# Reading a minibinder interface through its variants

The target is the UPF0231 protein VSAL_I2591 from Aliivibrio salmonicida.

Target sequence: MDYEFKKNTLDGTYHANFSMGHEAMGRWLVEDVAKDTELLAELYKQIAAVKNTQDEWKLSGKVMTLVLTDQEVIVQENALFENSEEEFEEDIHIYDDECISVCGLEDFETMLQSWEAFIRRF

Starting minibinder sequence: SEEILKKMEEQFGYVMRPPKRVREGDYIYTYVYIYDFNDNLLFYDVYEYDEKTKKEKMLYIGQ

Computed backbone of the complex, before any changes:
């Protein structure tokens, strides 16, 4: 997972470009985490709590849901959980690479640390 | 005038990519490179993390 964090100093907005297949992670980071230092502190706490365990931690936002485990981190649009038709995995797997992002727990933690450093300094 | 606005937008910002880390013995060195929107290096930071003491310090800023 590769990324660039950007700040436009004319309007003060933050942006992130993530590598293909991880666009949902970038949207979640900029929109849901943003500059919320309390959320960042909670995320670090929960990352430490799931390490070397079989535990799972979920954070549900309005649009996106984050799932932390020791092995992987998933960011997924909530619309994928509200499929009431019991259609096969077609709706879940085939059409929406932009709706889900998966990375390793270590890569996720490093990304959060880099984001925090960027927003703290710029 | 549209080209000028784009240049100003491209020059009035900061870009950080994933930091580079190098382990040397009990130390981890982290290199953070900061660019403008035109891919010009503005500066870089070097941090030293001591794995024994769990302390990090900024060693220097370069250009």
């Amino acid at each position: 997972m590769d990324y660039e964090f950007k700040k436009n100093t004319l309007d003060g907005t933050y942006h992130a470009n993530f590598s293909m297949g991880h666009e949902a992670m970038g949207r979640w980071l900029v929109e849901d985490v943003a500059k919320d230092t309390e959320l960042l502190a909670e995320l670090y706490k929960q990352i430490a709590a799931v390490k070397n365990t079989q535990d799972e931690w979920k954070l549900s936002g309005k649009v996106m849901t984050l799932v932390l485990t020791d092995q992987e981190v998933i960011v997924q649009e909530n619309a994928l959980f509200e499929n009431s038709e019991e259609e096969f995995e077609e709706d879940i797997h085939i059409y929406d690479d932009e709706c889900i992002s998966v990375c390793g727990l270590e890569d996720f933690e490093t990304m959060l640390q880099s984001w925090e450093a960027f927003i703290r300094r710029f | 005038s549209e080209e000028i606005l784009k240049k100003m937008e491209e020059q009035f910002g900061y870009v950080m990519r994933p930091p580079k880390r190098v382990r040397e013995g009990d130390y981890i060195y982290t290199y953070v490179y900061i660019y403008d929107f035109n891919d010009n290096l503005l500066f870089y930071d070097v941090y030293e993390y001591d794995e024994k003491t769990k302390k990090e310090k900024m060693l220097y800023i370069g250009q």

Nothing here is measured at the bench; all structures and effects on binding are computed predictions.

## 1. Met16 to Phe

Following the replacement of Met16 with Phe, the binder is predicted to bind about as tightly as the starting design, our first template. That template cannot be placed on the target with confidence. In the variant, Phe16, in the binder's first strand, pairs its backbone with target Phe5 and rests against target Phe5, Ser114 and Phe118. These plausible contacts bring no clear advantage, and Met16 stays.

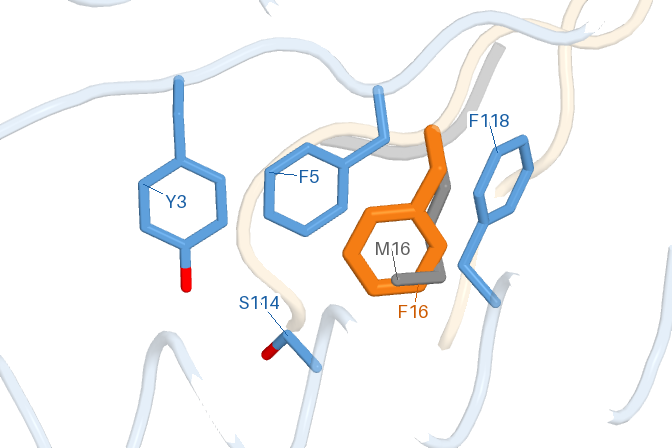
Met16 to Phe, with the old side chain in gray, the new one in orange, and target Tyr3, Phe5, Ser114 and Phe118 in blue. The close-ups each come from a single predicted structure, whose polar contacts are dashed; the text goes by what most predictions agree on, which may be fewer bonds.

## 2. Phe12 to Leu

The Phe12 to Leu variant's predicted grip on the target is looser than before. This binder loop position loses its aromatic ring but remains hydrophobic. Neither version has a reliable bound structure, so contacts cannot explain the decline. The template is unchanged.

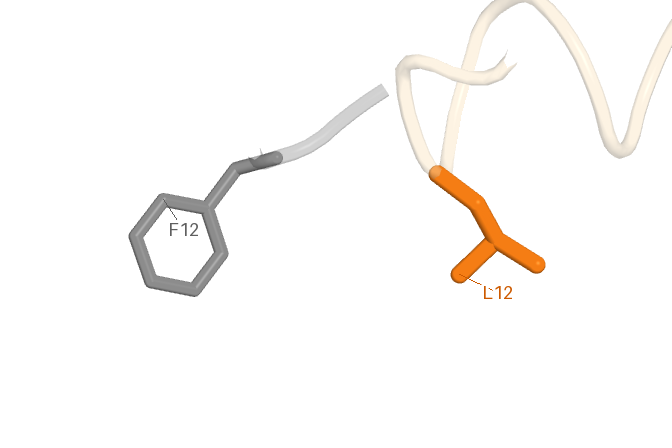
Phe12 to Leu, with the old binder superimposed on the new pose and no target residue near enough to draw.

## 3. Tyr14 to Met

With Tyr14 to Met on the binder, computed affinity roughly matches the template's. A flexible thioether replaces a phenol ring in the first strand. Placement on the target remains uncertain, so the tie says little about what this position does in a formed interface. Tyr14 is retained.

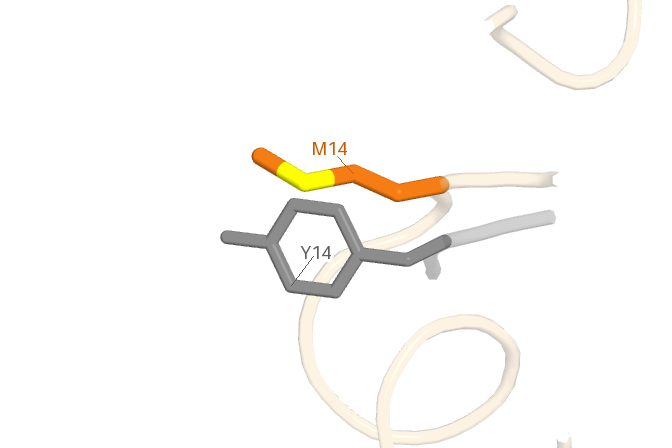
Tyr14 to Met, with the old binder overlaid on the new pose and no target residue within drawing range.

## 4. Phe12 to Glu

Predicted binding with Phe12 to Glu improves greatly. The binder now takes a defined position, with the backbone of Glu12 hydrogen-bonded to target Thr9, including a backbone-to-backbone pairing.

These contacts use the main chain, so the carboxylate's role is unclear. One inference is that a polar side chain, comfortable in water, lets the loop adopt this arrangement more readily than hydrophobic Phe or Leu does. This variant becomes the template.

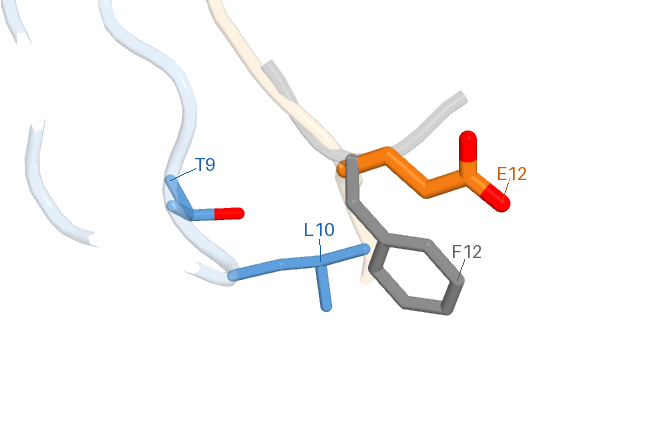
Phe12 to Glu, beside target Thr9 and Leu10.

## 5. Ile34 to Phe

The Ile34 to Phe variant is predicted to bind the target far worse. Ile34, in the binder's third strand, lies against target Phe122, while the larger ring also reaches target Arg121. Elsewhere, binder Gly13, Tyr14 and Pro19 gain contacts with target Thr9, Lys7 and Ser114 respectively, and binder Arg21 loses its hydrogen bonds to target Thr110 and Gln113.

The ring may be too bulky to let the binder's sheet sit well against the target helix. Ile34 stays.

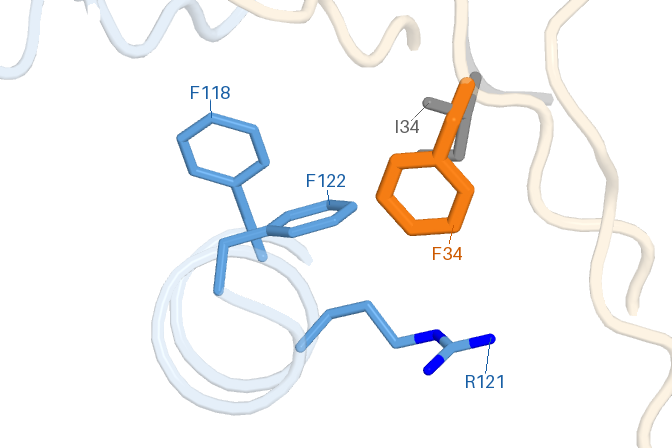
Ile34 to Phe, with target Phe118, Arg121 and Phe122.

## 6. Gln11 to Ser

After Gln11 to Ser, the binder is expected to bind slightly more tightly. Either residue hydrogen-bonds to target Thr9 through its backbone, and binder Arg21 loses its bonds to target Thr110 and Gln113. The contacts do not explain the small gain, although a short polar side chain may suit this loop. Ser11 joins Glu12 in the template.

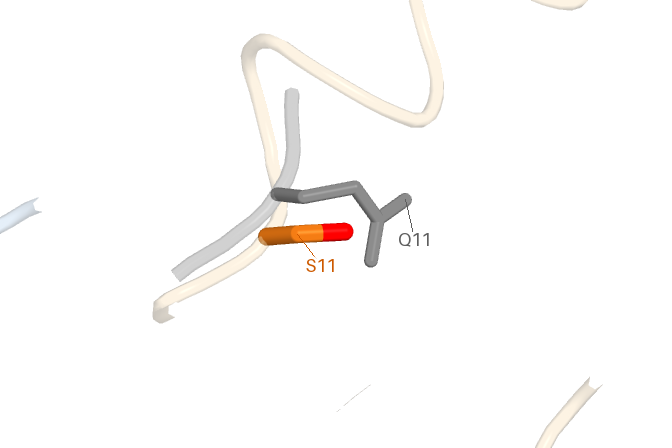
Gln11 to Ser, with no target residue close enough to show.

## 7. Pro18 to Glu

The Pro18 to Glu variant has a looser modelled grip than the template. Pro18, in a binder loop, leans on target Tyr3. Glu keeps that contact and also meets target Asp2, bringing negative charges close together. Repulsion between the carboxylates is a likely cause of the loss, and Pro18 is kept.

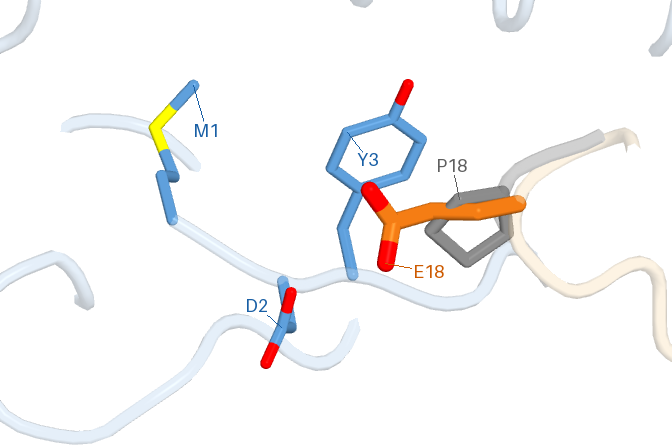
Pro18 to Glu, near target Met1, Asp2 and Tyr3.

## 8. Met8 to Tyr

With Met8 to Tyr on the binder, predicted affinity decreases. Met8 reaches from the binder's helix to target Phe122, whereas Tyr finds no lasting partner. Binder Phe37 also loses touch with target Lys6. In exchange, binder Tyr14 meets target Phe118, and binder Arg21 regains its bonds to target Thr110 and Gln113.

These gains evidently fall short. Flexible Met probably fits against target Phe122 in a way that a rigid ring cannot, and it remains in the template.

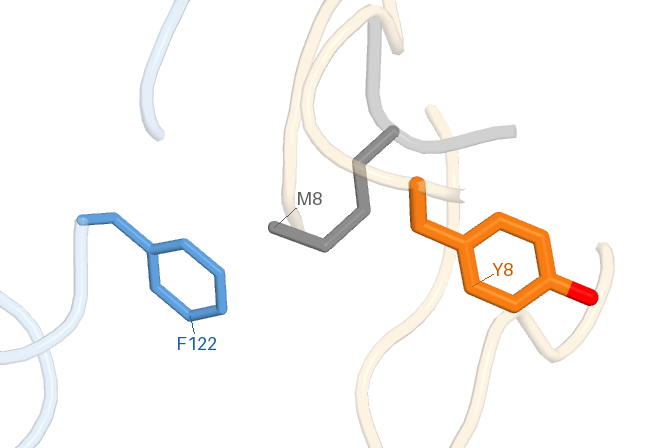
Met8 to Tyr, with target Phe122.

## 9. Met8 to Glu

Computed binding with Met8 to Glu worsens. Contact with target Phe122 again disappears, although binder Phe37 picks up target Lys7. A charged carboxylate is a poor partner for the face of a phenyl ring. Since Tyr and Glu differ so much yet lose the same contact, Met8's hydrophobic packing probably matters. Met8 stays.

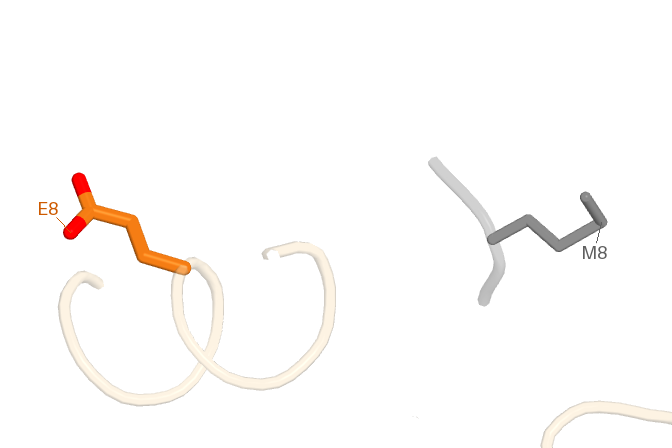
Met8 to Glu, with the old binder superimposed on the new pose and no target residue near enough to draw.

## 10. Ile34 to Phe, with Ser11 present

The Ile34 to Phe variant of the current template is again predicted to bind far worse. As before, the ring touches target Arg121 as well as Phe122. This time binder Arg21 has no bonds to target Thr110 and Gln113 to lose, so the penalty does not depend on breaking them. A poor local fit becomes the stronger explanation, and Ile34 is retained.

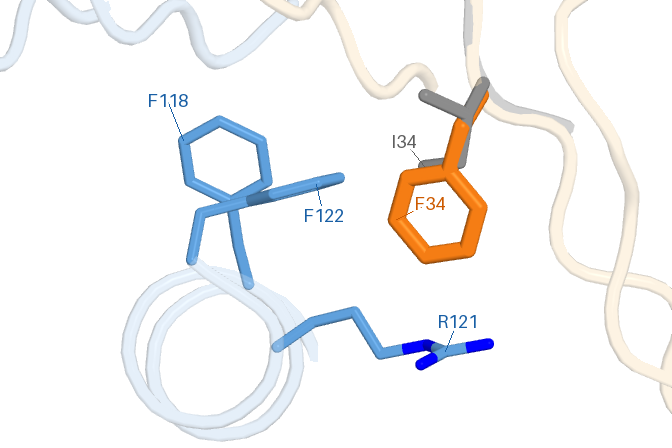
Ile34 to Phe, alongside target Phe118, Arg121 and Phe122.

## 11. Phe37 to Tyr

Following Phe37 to Tyr, the binder is expected to bind about as tightly as the template. Phe37, in a binder loop, lies along target Lys6 and Asn8. Tyr still rests on Lys6, but trades the packing against Asn8 for hydrogen bonds to the target backbone at Lys7 and Asn8. Those bonds may only repay the cost of taking polar groups out of water. The template keeps Phe37.

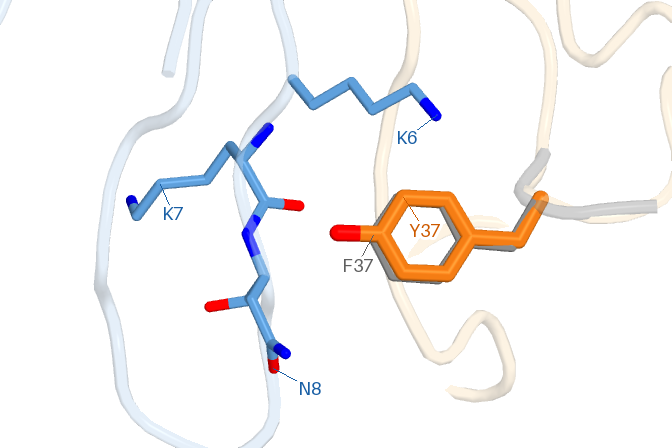
Phe37 to Tyr, beside target Lys6, Lys7 and Asn8.

## 12. Glu56 to Val

The Glu56 to Val variant's predicted grip is essentially no tighter or looser than before. Neither residue, in the binder's fifth strand, engages the target consistently, which probably explains the tolerance. Binder Tyr14 gains contact with target Phe118, and binder Pro19 and Arg21 with target Thr110, without evident benefit. The replacement is not carried forward.

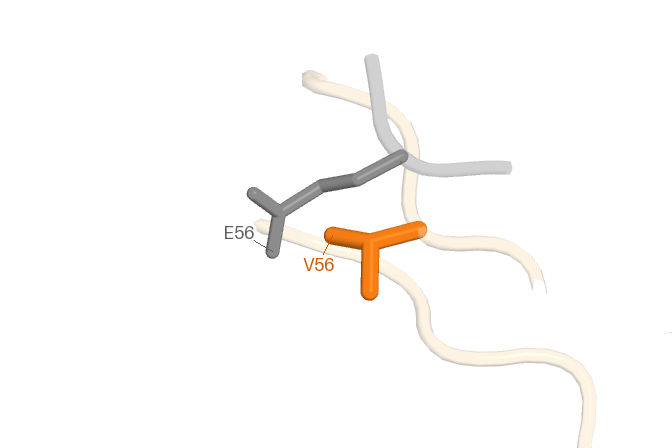
Glu56 to Val, with no target residue within drawing range.

## 13. Pro18 to Arg

With Pro18 to Arg on the binder, modelled affinity is about level with the template's. Arg lies against target Asp2 and Tyr3, pairs its backbone with Tyr3, and hydrogen-bonds to the backbone of target Met1. Binder Pro19 and Arg21 gain packing with target Ser114 and Thr110 respectively, while binder Phe37 loses target Lys6.

Proline is thus replaceable, supporting the inference that Glu suffers from its charge. A positive charge brings no clear reward, however, and Pro18 stays.

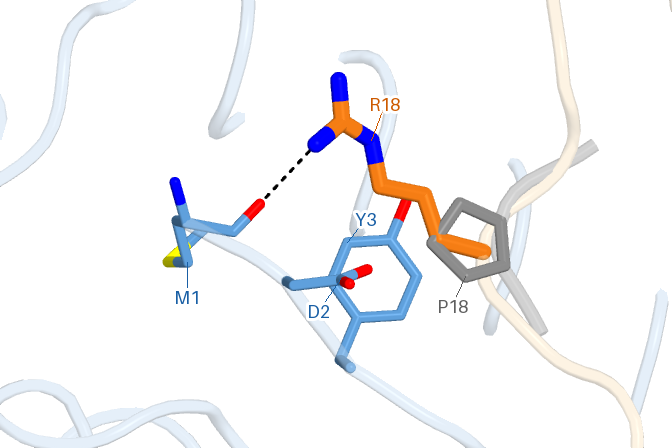
Pro18 to Arg, near target Met1, Asp2 and Tyr3.

## 14. Val32 to Tyr

Predicted binding with Val32 to Tyr improves. Val32, in the binder's third strand, makes no persistent contact, but Tyr reaches Ser114 and Ala117 on the target helix. Binder Pro19 also settles against target Thr110, and binder Arg21 recovers its bonds to target Thr110 and Gln113.

The small Ser and Ala side chains plausibly leave room that a ring can fill. Compare binder position 34, where Ile already reaches the target and extra bulk is penalized. Tyr32 enters the template.

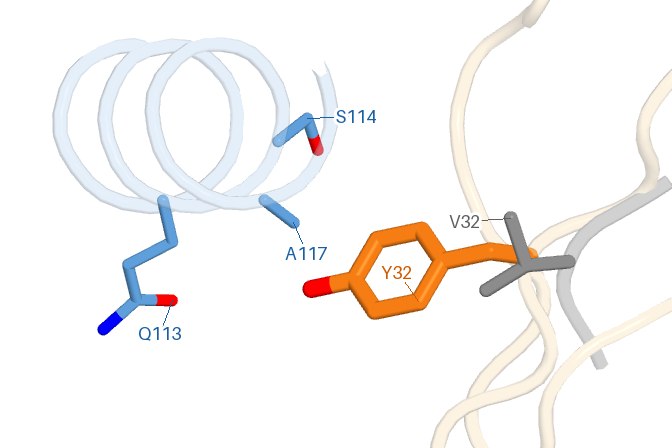
Val32 to Tyr, with target Gln113, Ser114 and Ala117.

## 15. Pro19 to Leu

The Pro19 to Leu variant is computed to bind the target far worse. Pro19, in a binder loop, touches target Thr110, whereas Leu meets target Ser114. Binder Tyr14 and Arg17 lose packing with target Lys7 and Glu4 respectively, and binder Arg21 loses its bond to target Gln113, though binder Glu12 gains target Leu10.

Such scattered changes suggest that proline's ring holds the loop in a shape that positions other interface residues. Pro19 is kept.

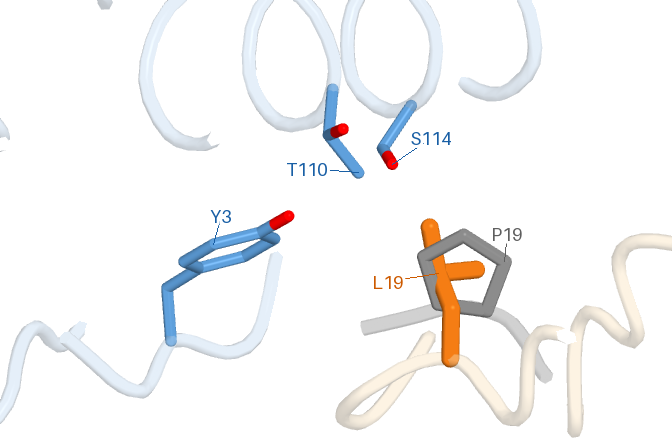
Pro19 to Leu, with target Tyr3, Thr110 and Ser114.

## 16. Ser11 to Ala

After Ser11 to Ala, the binder is predicted to bind about as tightly as the template. The hydrogen bond from this residue's backbone to target Thr9 survives removal of the hydroxyl, which therefore seems dispensable. Ser11 stays.

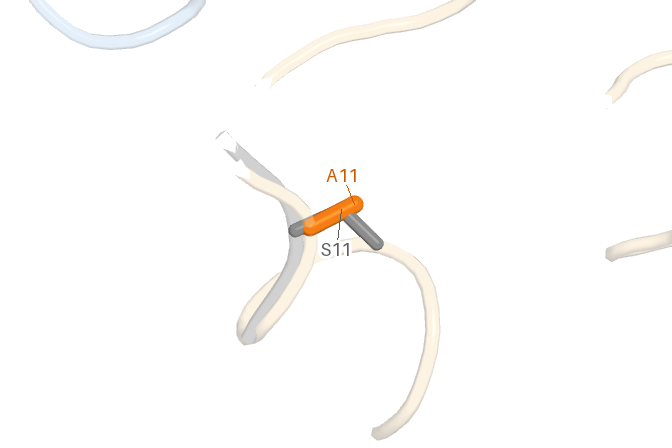
Ser11 to Ala, with no target residue close enough to show.

## 17. Pro18 to Gln

The Pro18 to Gln variant's computed grip is much the same as before. Gln preserves proline's contact with target Tyr3, adds hydrogen bonds to that residue's backbone, and both touches and hydrogen-bonds to target Asp2. Gln resembles Glu in size but is neutral, so its tolerance again points to charge as Glu's problem. The new bonds may merely offset lost rigidity, and the template keeps Pro18.

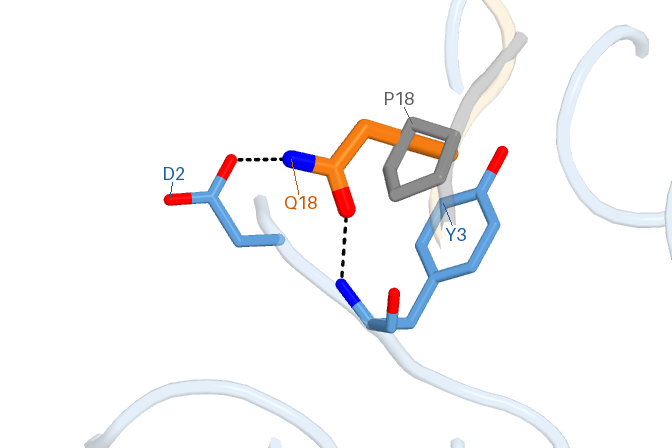
Pro18 to Gln, beside target Asp2 and Tyr3.

## 18. Phe37 to Asn

With Phe37 to Asn on the binder, predicted affinity approximately matches the template's. The ring's packing along target Lys6 and Asn8 gives way to a hydrogen bond with Lys6. Apparently a small polar contact can stand in for an aromatic one here. The template is unchanged.

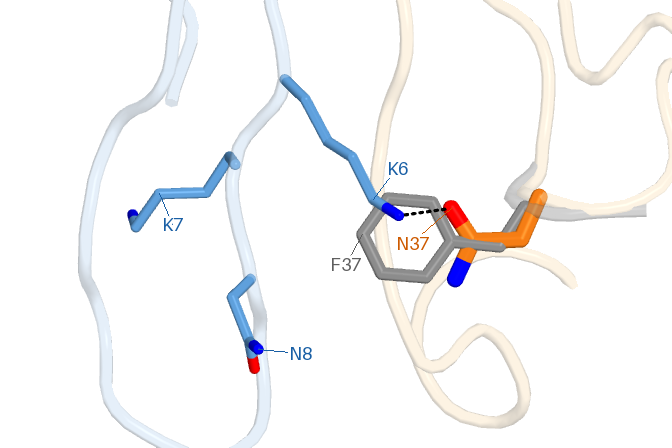
Phe37 to Asn, with target Lys6, Lys7 and Asn8.

## The resulting design

The best design overall is variant 14, which combines Gln11 to Ser, Phe12 to Glu and Val32 to Tyr. It is predicted to bind far better than the start, with a confidently modelled interface.

Final sequence: SEEILKKMEESEGYVMRPPKRVREGDYIYTYYYIYDFNDNLLFYDVYEYDEKTKKEKMLYIGQ

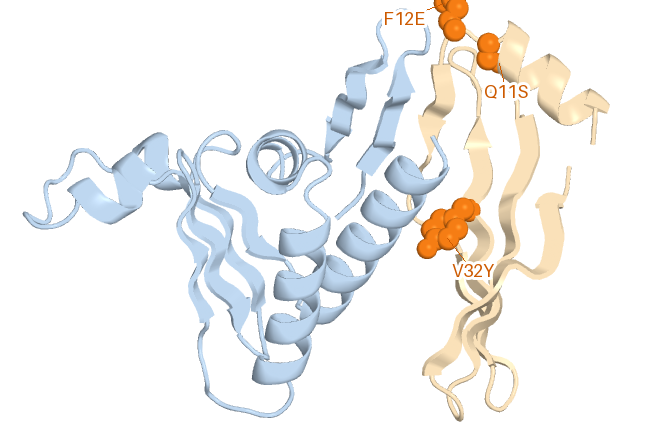
The final complex, with the target in pale blue, the binder in pale orange, and side chains that differ from the start as orange spheres.

## What this target wants from a binder

Along the target's N-terminal strand and adjoining loop, the predictions favor backbone pairing: binder Glu12, Tyr14 and Met16 bond to target Thr9, Lys7 and Phe5 respectively. Binder Val15 lies against target Glu4 and Lys6, and binder Arg17 forms a salt bridge with Glu4. Binder position 12 strongly prefers Glu to Phe or Leu, while position 11 slightly prefers a small residue.

Around the target's C-terminal helix, they favor side chains sized to the available space. Binder Tyr32 covers target Ser114 and Ala117, while flexible Met8 and compact Ile34 on the binder meet target Phe122. The modelled interface also places binder Met16 against target Ser114 and Phe118, and binder Phe43 against target Arg121 and Phe122. Binder Asp45 forms a salt bridge with target Arg121, and binder Arg21 bonds to target Thr110 and Gln113, though neither binder residue is tested by replacement.

Binder position 37 accepts Phe, Tyr or Asn, and position 18 accepts Pro, Arg or Gln. The predictions favor avoiding a negative charge at binder position 18, beside target Asp2, and avoiding Tyr or Glu at binder position 8. They weigh most heavily against replacing the binder's Ile34 with bulky Phe or its rigid Pro19 with Leu.